# Editing a nanobody against a PilZ domain-containing protein

A tryptophan sits on a strand of the target, a PilZ domain-containing protein, in a site that also takes in charged strand residues and a helix with acidic and hydrophobic side chains.

Target: MEPRQTDIRAEFEPAVLGRRKSPRAPVSLDAKFGRGGLDRTLCRITDLSREGARISSYSTLKKDSVIWLTLPGVGQVAATVRWADDFQAGCQFNEPIAEAQFEALLAAGR

Starting nanobody: QVQLQESGGGLVQPGGSLRLSCAASGRTLSRFRMGWFRQAPGKGREFVASISYYNGRADYTDSVKGRFTISRDNAKNTMYLQMNNLKPEDTATYYCARYTVLSPMNSAGAYDHWGQGTQVTVSS

Nothing here is assayed; all structures and effects on binding are model predictions. Numbering is sequential along each chain and follows no antibody scheme.

Initially, the binder's CDR1 meets the helix, CDR2 reaches the target's N-terminal segment and the strand around Asp47, and CDR3 spans from that strand to target Trp83. Each candidate edits the reference, meaning the best binder so far, and is compared with it.

## Asn55 to Asp

Aspartate at this CDR2 position leaves predicted affinity about the same. The asparagine's hydrogen bond to target Asp7 gives way to contact with Thr6, while binder Tyr54 gains a hydrogen bond to the backbone of target Leu48. These changes may offset each other, and the edit is not kept.

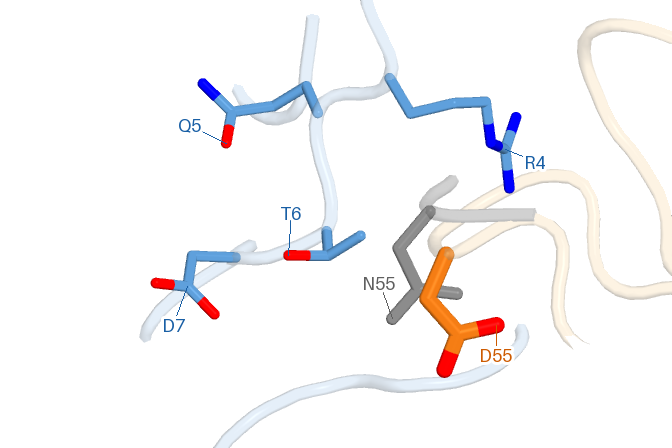
Asn55 to Asp, with the old side chain gray, the new one orange, and target Arg4, Gln5, Thr6 and Asp7 blue. The close-ups each come from a single predicted structure, whose polar contacts are dashed; some don't hold up in repeat predictions, and the text doesn't count them.

## Pro104 to Glu

With glutamate here in CDR3, predicted affinity decreases. Proline rests against target Trp83, whereas the candidate cannot be placed reliably. A flexible, charged side chain is probably a poor substitute for a compact ring beside an indole.

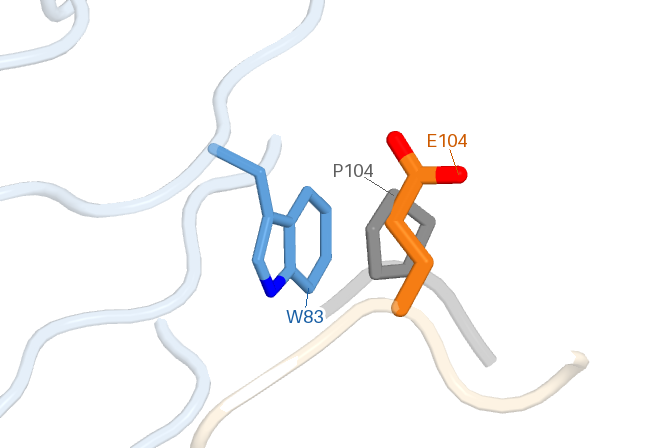
Pro104 to Glu beside target Trp83.

## Pro104 to Ser

Serine in the same place also decreases predicted affinity, again without a dependable pose. Since serine is small and neutral, the likelier shared cause is losing proline's contact with target Trp83 or its restraint on the loop. Proline stays.

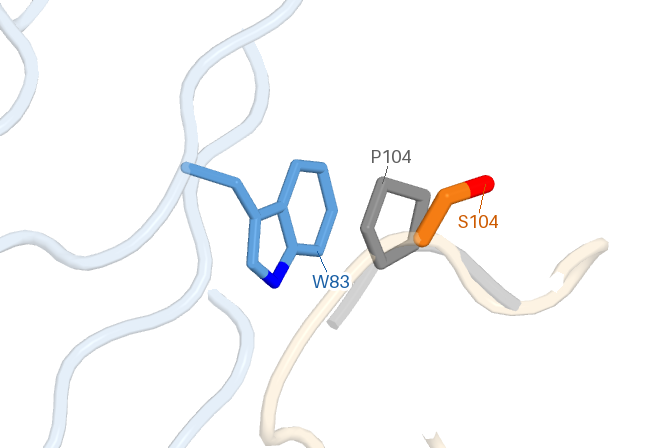
Pro104 to Ser, overlaid on the reference pose near target Trp83.

## Arg31 to Lys, Tyr53 to Leu and Tyr99 to Glu

Predicted affinity holds roughly level with these edits, one in each CDR. In the reference, binder Arg31 forms salt bridges with target Glu99 and Glu103, Tyr53 touches target Leu106, and Tyr99 lies against target Asp47 and Arg54. The candidate's placement is uncertain, so the tie is weak evidence that those contacts are dispensable. The reference stands.

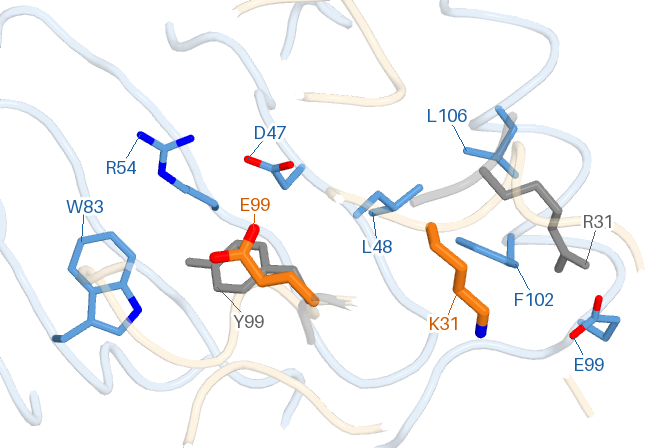
Arg31 to Lys and Tyr99 to Glu on the reference pose, with target Asp47, Arg54, Glu99 and Phe102.

## Val101 to Asp

Predicted affinity decreases when this CDR3 valine becomes aspartate. Valine nestles among target Asp47, Leu48, Gly52, Ala53 and Arg54, and its backbone hydrogen-bonds to Trp83. No trustworthy pose emerges for aspartate, plausibly because burying a carboxylate near another acid is costly.

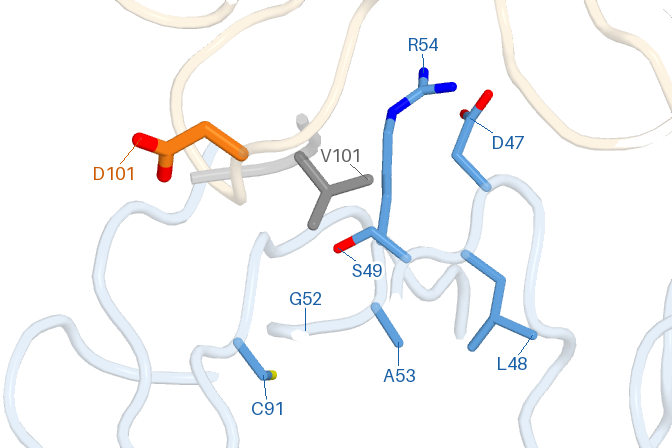
Val101 to Asp on the reference pose, among target Asp47, Gly52, Ala53 and Arg54.

## Gly56 to Trp

Tryptophan at this CDR2 position makes little difference to predicted affinity. Glycine has no persistent target contact, and the indole only grazes target Glu2 and Pro3, apparently burying too little to matter. Glycine remains.

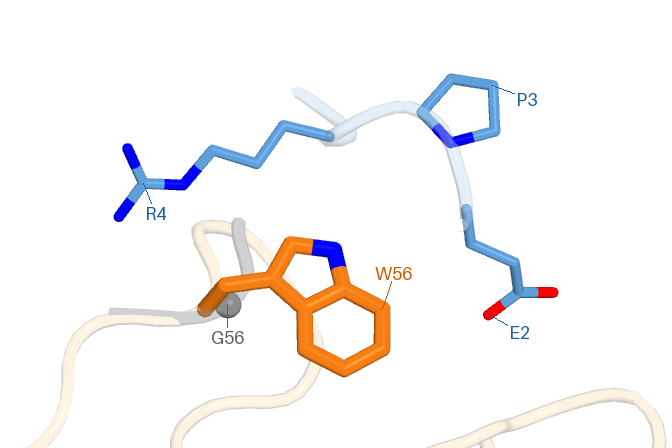
Gly56 to Trp near target Glu2, Pro3 and Arg4.

## Tyr53 to Asn

Swapping this CDR2 tyrosine for asparagine leaves predicted affinity essentially unchanged. Packing against target Leu106 becomes glancing contact with Leu48, Phe102 and Leu106, suggesting that the ring contributes little here. The edit is not adopted.

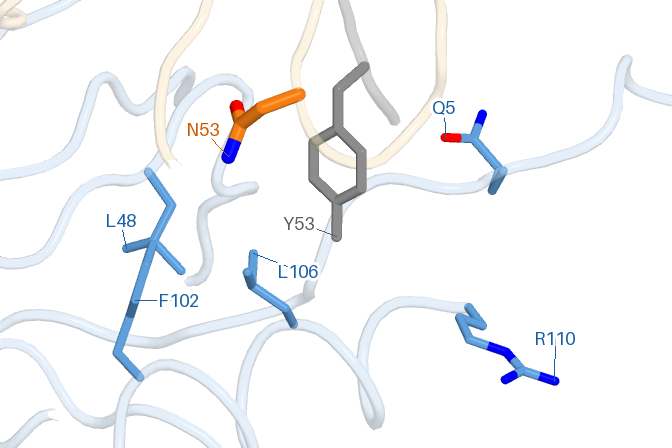
Tyr53 to Asn with target Leu48, Phe102 and Leu106.

## Ser103 to Gly

Glycine at this CDR3 position increases predicted affinity, and the candidate becomes the reference. Both residues hydrogen-bond to target Trp83 through the backbone, so the contacts do not explain the gain. Glycine may let the loop turn with less strain.

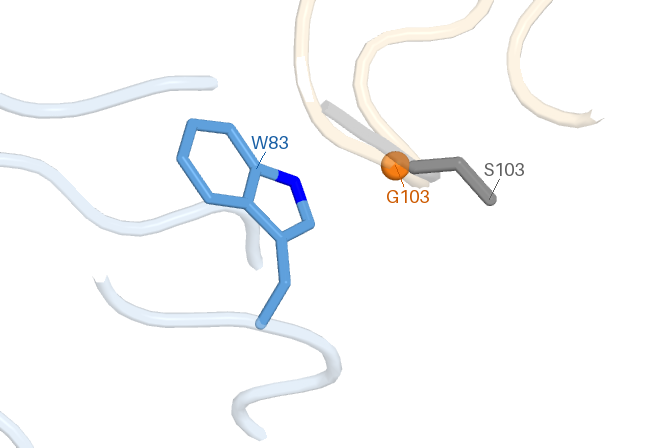
Ser103 to Gly beside target Trp83.

## Tyr54 to Phe, Val101 to Asn and Gly103 to Ser

Together these edits decrease predicted affinity sharply. In the reference, Tyr54 of CDR2 contacts target Ile8 and Thr46; the candidate has no well-defined pose. It loses a hydroxyl, puts a polar amide in the valine's niche and undoes the glycine gain, and these effects cannot be separated.

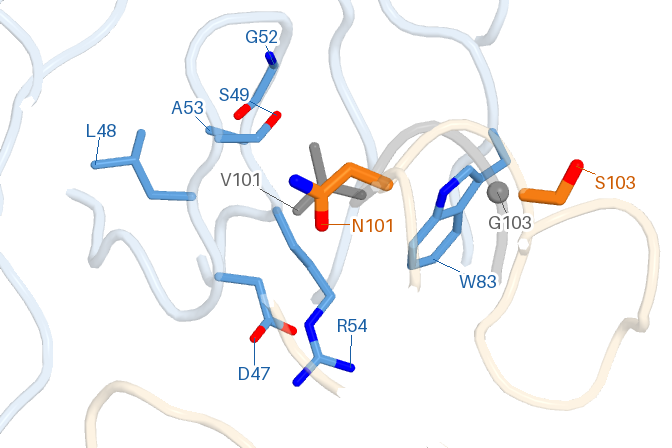
Val101 to Asn and Gly103 to Ser with target Asp47, Arg54 and Trp83.

## Tyr99 to Lys

Lysine at this CDR3 position brings a large decrease in predicted affinity. Tyrosine lies across target Asp47 and Arg54, and the lysine candidate cannot be positioned with confidence. Added positive charge near target Arg54 and binder Arg33 may be responsible, which would fit the level result of the earlier glutamate combination.

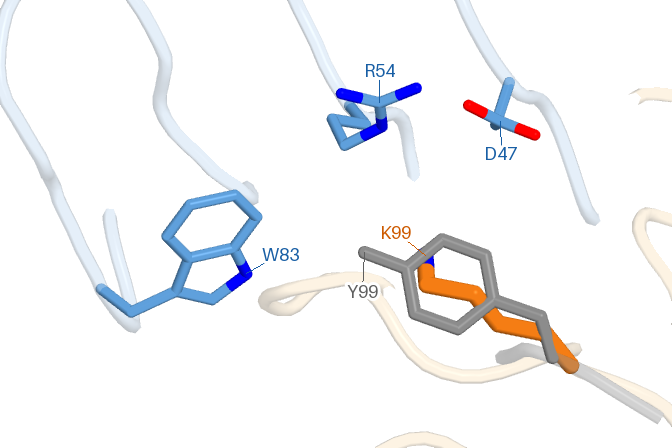
Tyr99 to Lys, overlaid on the reference pose by target Asp47, Arg54 and Trp83.

## Phe32 to Asp, Thr100 to Ser and Val101 to Leu

Predicted affinity is about unchanged, and the reference stays. In CDR1, Phe32's packing against target Ser49 and Phe102 is replaced by an acid near Glu51. In CDR3, position 100 loses its backbone hydrogen bond to target Ser49 and Tyr99 loses its packing, but leucine keeps most of valine's contacts. New hydrogen bonds may compensate: binder Ser52 reaches target Asp47, and binder Tyr54 reaches the backbone of target Ile8 and Ile45.

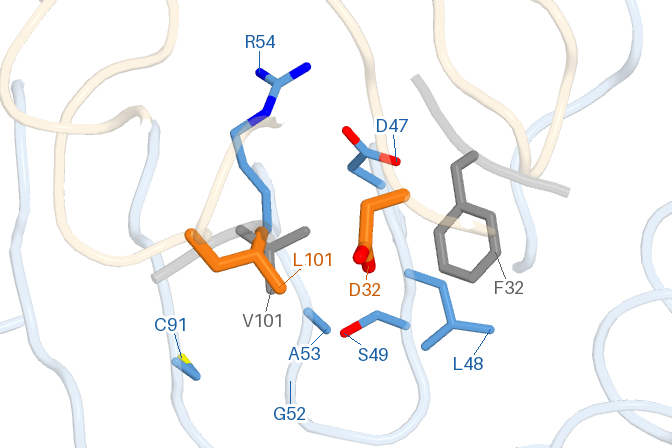
Val101 to Leu and Phe32 to Asp with target Ser49, Gly52, Ala53 and Arg54.

## Leu102 to His

Predicted affinity decreases steeply with histidine at this CDR3 position. Leucine leans on target Gln92, while histidine yields no reliable complex. The spot may need an aliphatic shape that a flat, polar imidazole cannot supply.

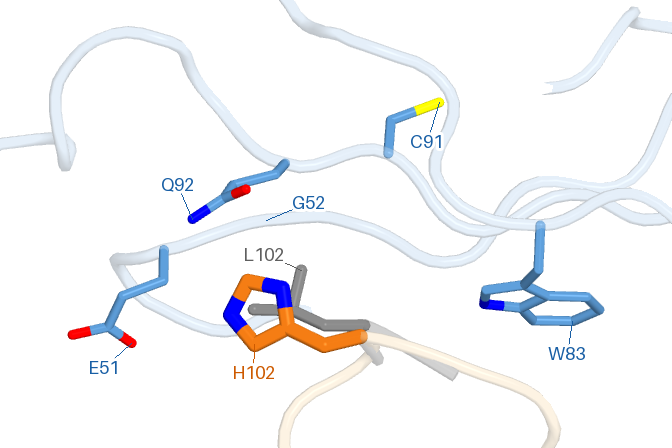
Leu102 to His on the reference pose, near target Glu51, Trp83 and Gln92.

## Arg33 to His, Tyr53 to Leu and Val101 to Asn

This combination greatly decreases predicted affinity. It removes the CDR1 arginine that forms a salt bridge with target Asp47, and its pose is unresolved. No single edit can be blamed, though every candidate with a polar residue at binder position 101 has fallen behind.

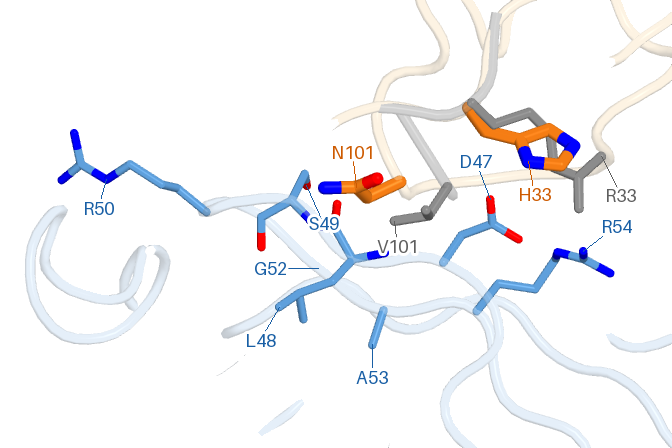
Val101 to Asn and Arg33 to His on the reference pose, with target Asp47, Gly52 and Arg54.

## Tyr54 to Leu

Leucine at this CDR2 position greatly increases predicted affinity and is carried forward. It keeps tyrosine's contacts with target Ile8 and Thr46 and adds Asp47. Binder Asn55 hydrogen-bonds to target Asp7 again, while binder Phe32 leaves target Ser49. Leucine may settle more easily in this setting, although such modest contact changes hardly account for the size of the gain.

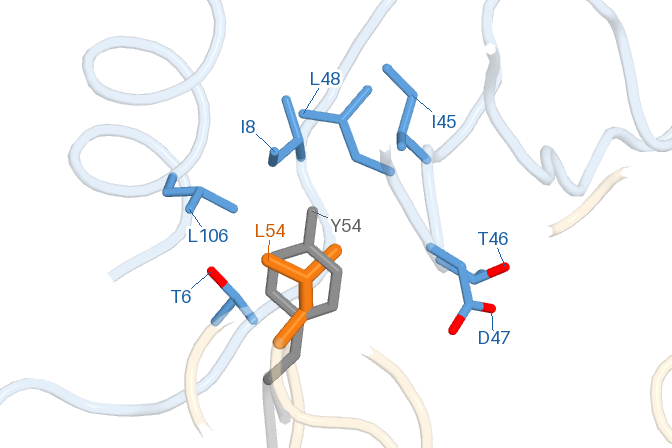
Tyr54 to Leu among target Ile8, Thr46 and Asp47.

## Arg31 to Asn, Thr100 to Asn and Val101 to Phe

With these edits, predicted affinity decreases. Binder Asn31 still touches target Phe102 but lacks arginine's salt bridges to Glu99 and Glu103. In CDR3, Asn100 only brushes target Gln92, while Phe101 extends valine's contacts to target Leu48 and Ser49. The lost charge pairing may outweigh the added packing, but no edit is isolated.

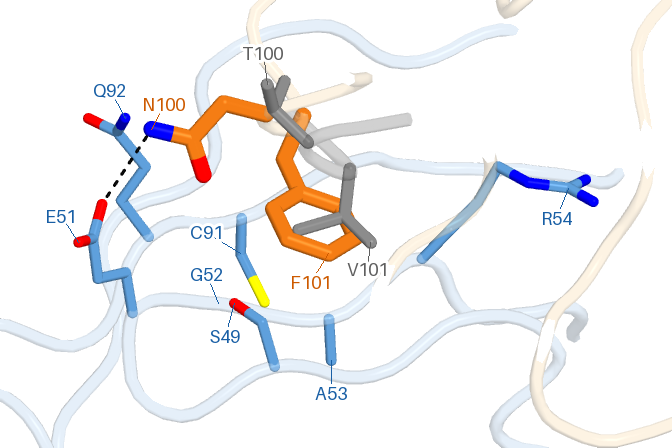
Val101 to Phe and Thr100 to Asn with target Ser49, Glu51, Arg54 and Gln92.

## Leu54 to Tyr, Thr100 to Asn and Val101 to Phe

With these edits, predicted affinity increases, giving a new reference. Binder Asn100 hydrogen-bonds to target Glu51 and, through its backbone, to Gln92, where threonine only skimmed Ser49. Binder Phe101 again adds target Leu48 and Ser49, though it loses the backbone bond to Trp83.

The restored Tyr54 keeps leucine's contacts, adds target Gln5, Ile45, Leu48 and Leu106, and hydrogen-bonds to the backbone of Ile8 and Ile45. Binder Arg27 and Asn55 lose their links to target Glu103 and Asp7, respectively. The previous candidate has the same CDR3 edits, so the difference between the two lies in keeping Arg31, restoring Tyr54, or both.

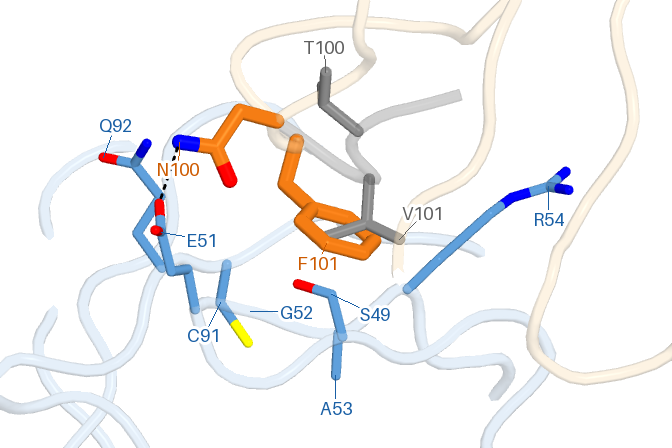
Val101 to Phe and Thr100 to Asn among target Ser49, Glu51, Gly52 and Gln92.

## Arg31 to Tyr, Tyr54 to Leu and Gly103 to Ser

A large decrease in predicted affinity follows these edits. Binder Tyr31 contacts target Phe102 and Leu106 but forms no salt bridges, Leu54 lacks tyrosine's hydrogen bonds to the target backbone, and Ser103 retains the bond to target Trp83. Both polar losses and the removal of glycine could contribute.

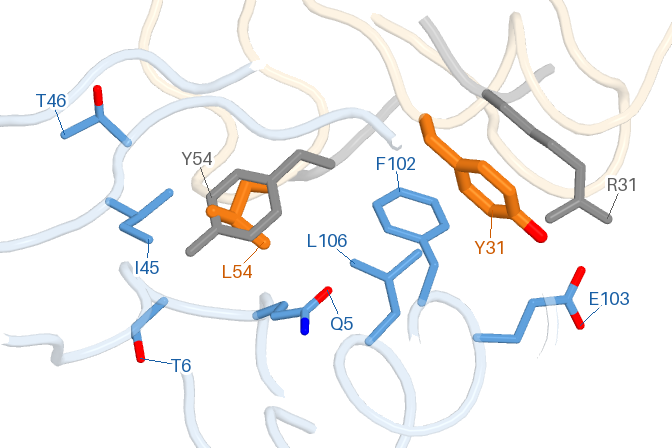
Tyr54 to Leu and Arg31 to Tyr with target Ile45, Thr46, Phe102 and Glu103.

## Ser52 to Thr, Tyr54 to Leu and Pro104 to Ile

Predicted affinity decreases heavily for this set. In the reference, Ser52 of CDR2 hydrogen-bonds to target Asp47, Tyr54 bonds to the target backbone and Pro104 rests on target Trp83. With no credible pose the cause stays open, though the result agrees with the earlier proline replacements.

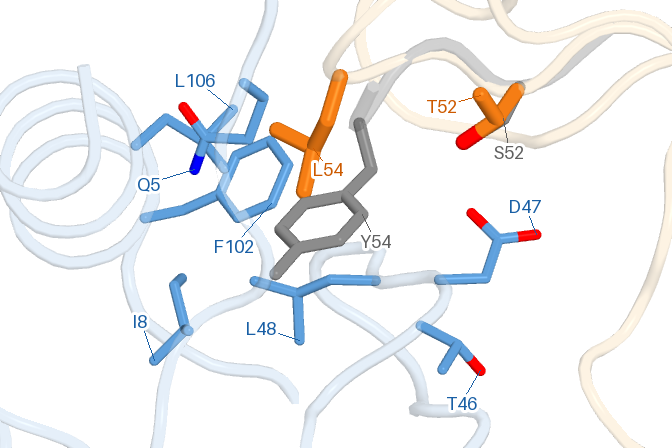
Tyr54 to Leu and Ser52 to Thr on the reference pose, near target Ile8, Thr46 and Asp47.

## Tyr54 to Val, Asn55 to Gln and Gly103 to Leu

These edits strongly decrease predicted affinity. In the reference, binder Asn55 touches target Gln5 and hydrogen-bonds to the backbone of Thr46; the candidate's contacts are uncertain. Valine may be too short, glutamine too long, or leucine too restrictive for the CDR3 turn.

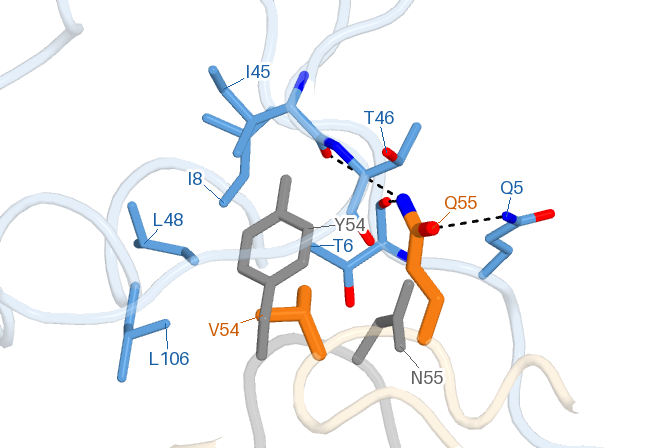
Tyr54 to Val and Asn55 to Gln with target Gln5, Ile8, Ile45 and Thr46.

## The resulting design and what the target wants

The best design carries Thr100 to Asn, Val101 to Phe and Ser103 to Gly. Its predicted affinity is far above that of the start, and its modelled interface is moderately confident.

Final nanobody: QVQLQESGGGLVQPGGSLRLSCAASGRTLSRFRMGWFRQAPGKGREFVASISYYNGRADYTDSVKGRFTISRDNAKNTMYLQMNNLKPEDTATYYCARYNFLGPMNSAGAYDHWGQGTQVTVSS

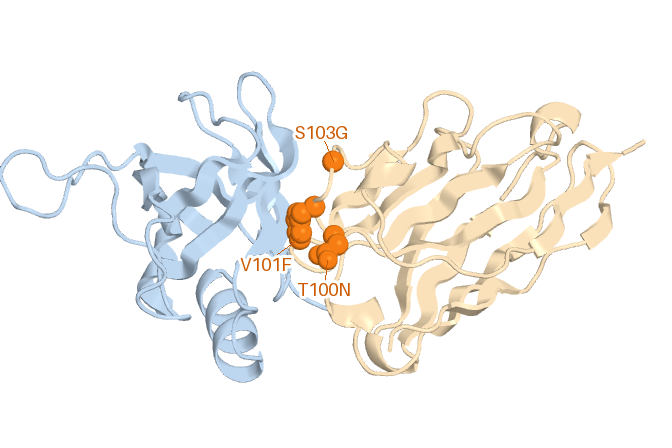
The final complex, with the target pale blue, the binder pale orange and side chains that differ from the start as orange spheres.

The predictions favor a CDR3 with a hydrophobic residue at 101 against the target strands from Asp47 to Arg54, leucine at 102 against target Gln92, and glycine then proline at 103 and 104 beside target Trp83. Asparagine at 100 can add hydrogen bonds, though it and Phe101 are supported only in combination.

In CDR2, they favor a sizeable hydrophobic side chain at 54 near target Ile8: leucine alongside binder Thr100 and Val101, while tyrosine suits the design with Asn100 and Phe101. Positions 53 and 56 appear more tolerant. In CDR1, the favored designs keep arginine at 31 for target Glu99 and Glu103 and at 33 for target Asp47, although neither is tested alone.

The predictions argue against polar or acidic residues at binder position 101, lysine at 99, histidine at 102 and replacing Pro104. Extra contacts alone do not guarantee higher predicted affinity, so each edit needs judging alongside the rest of the interface.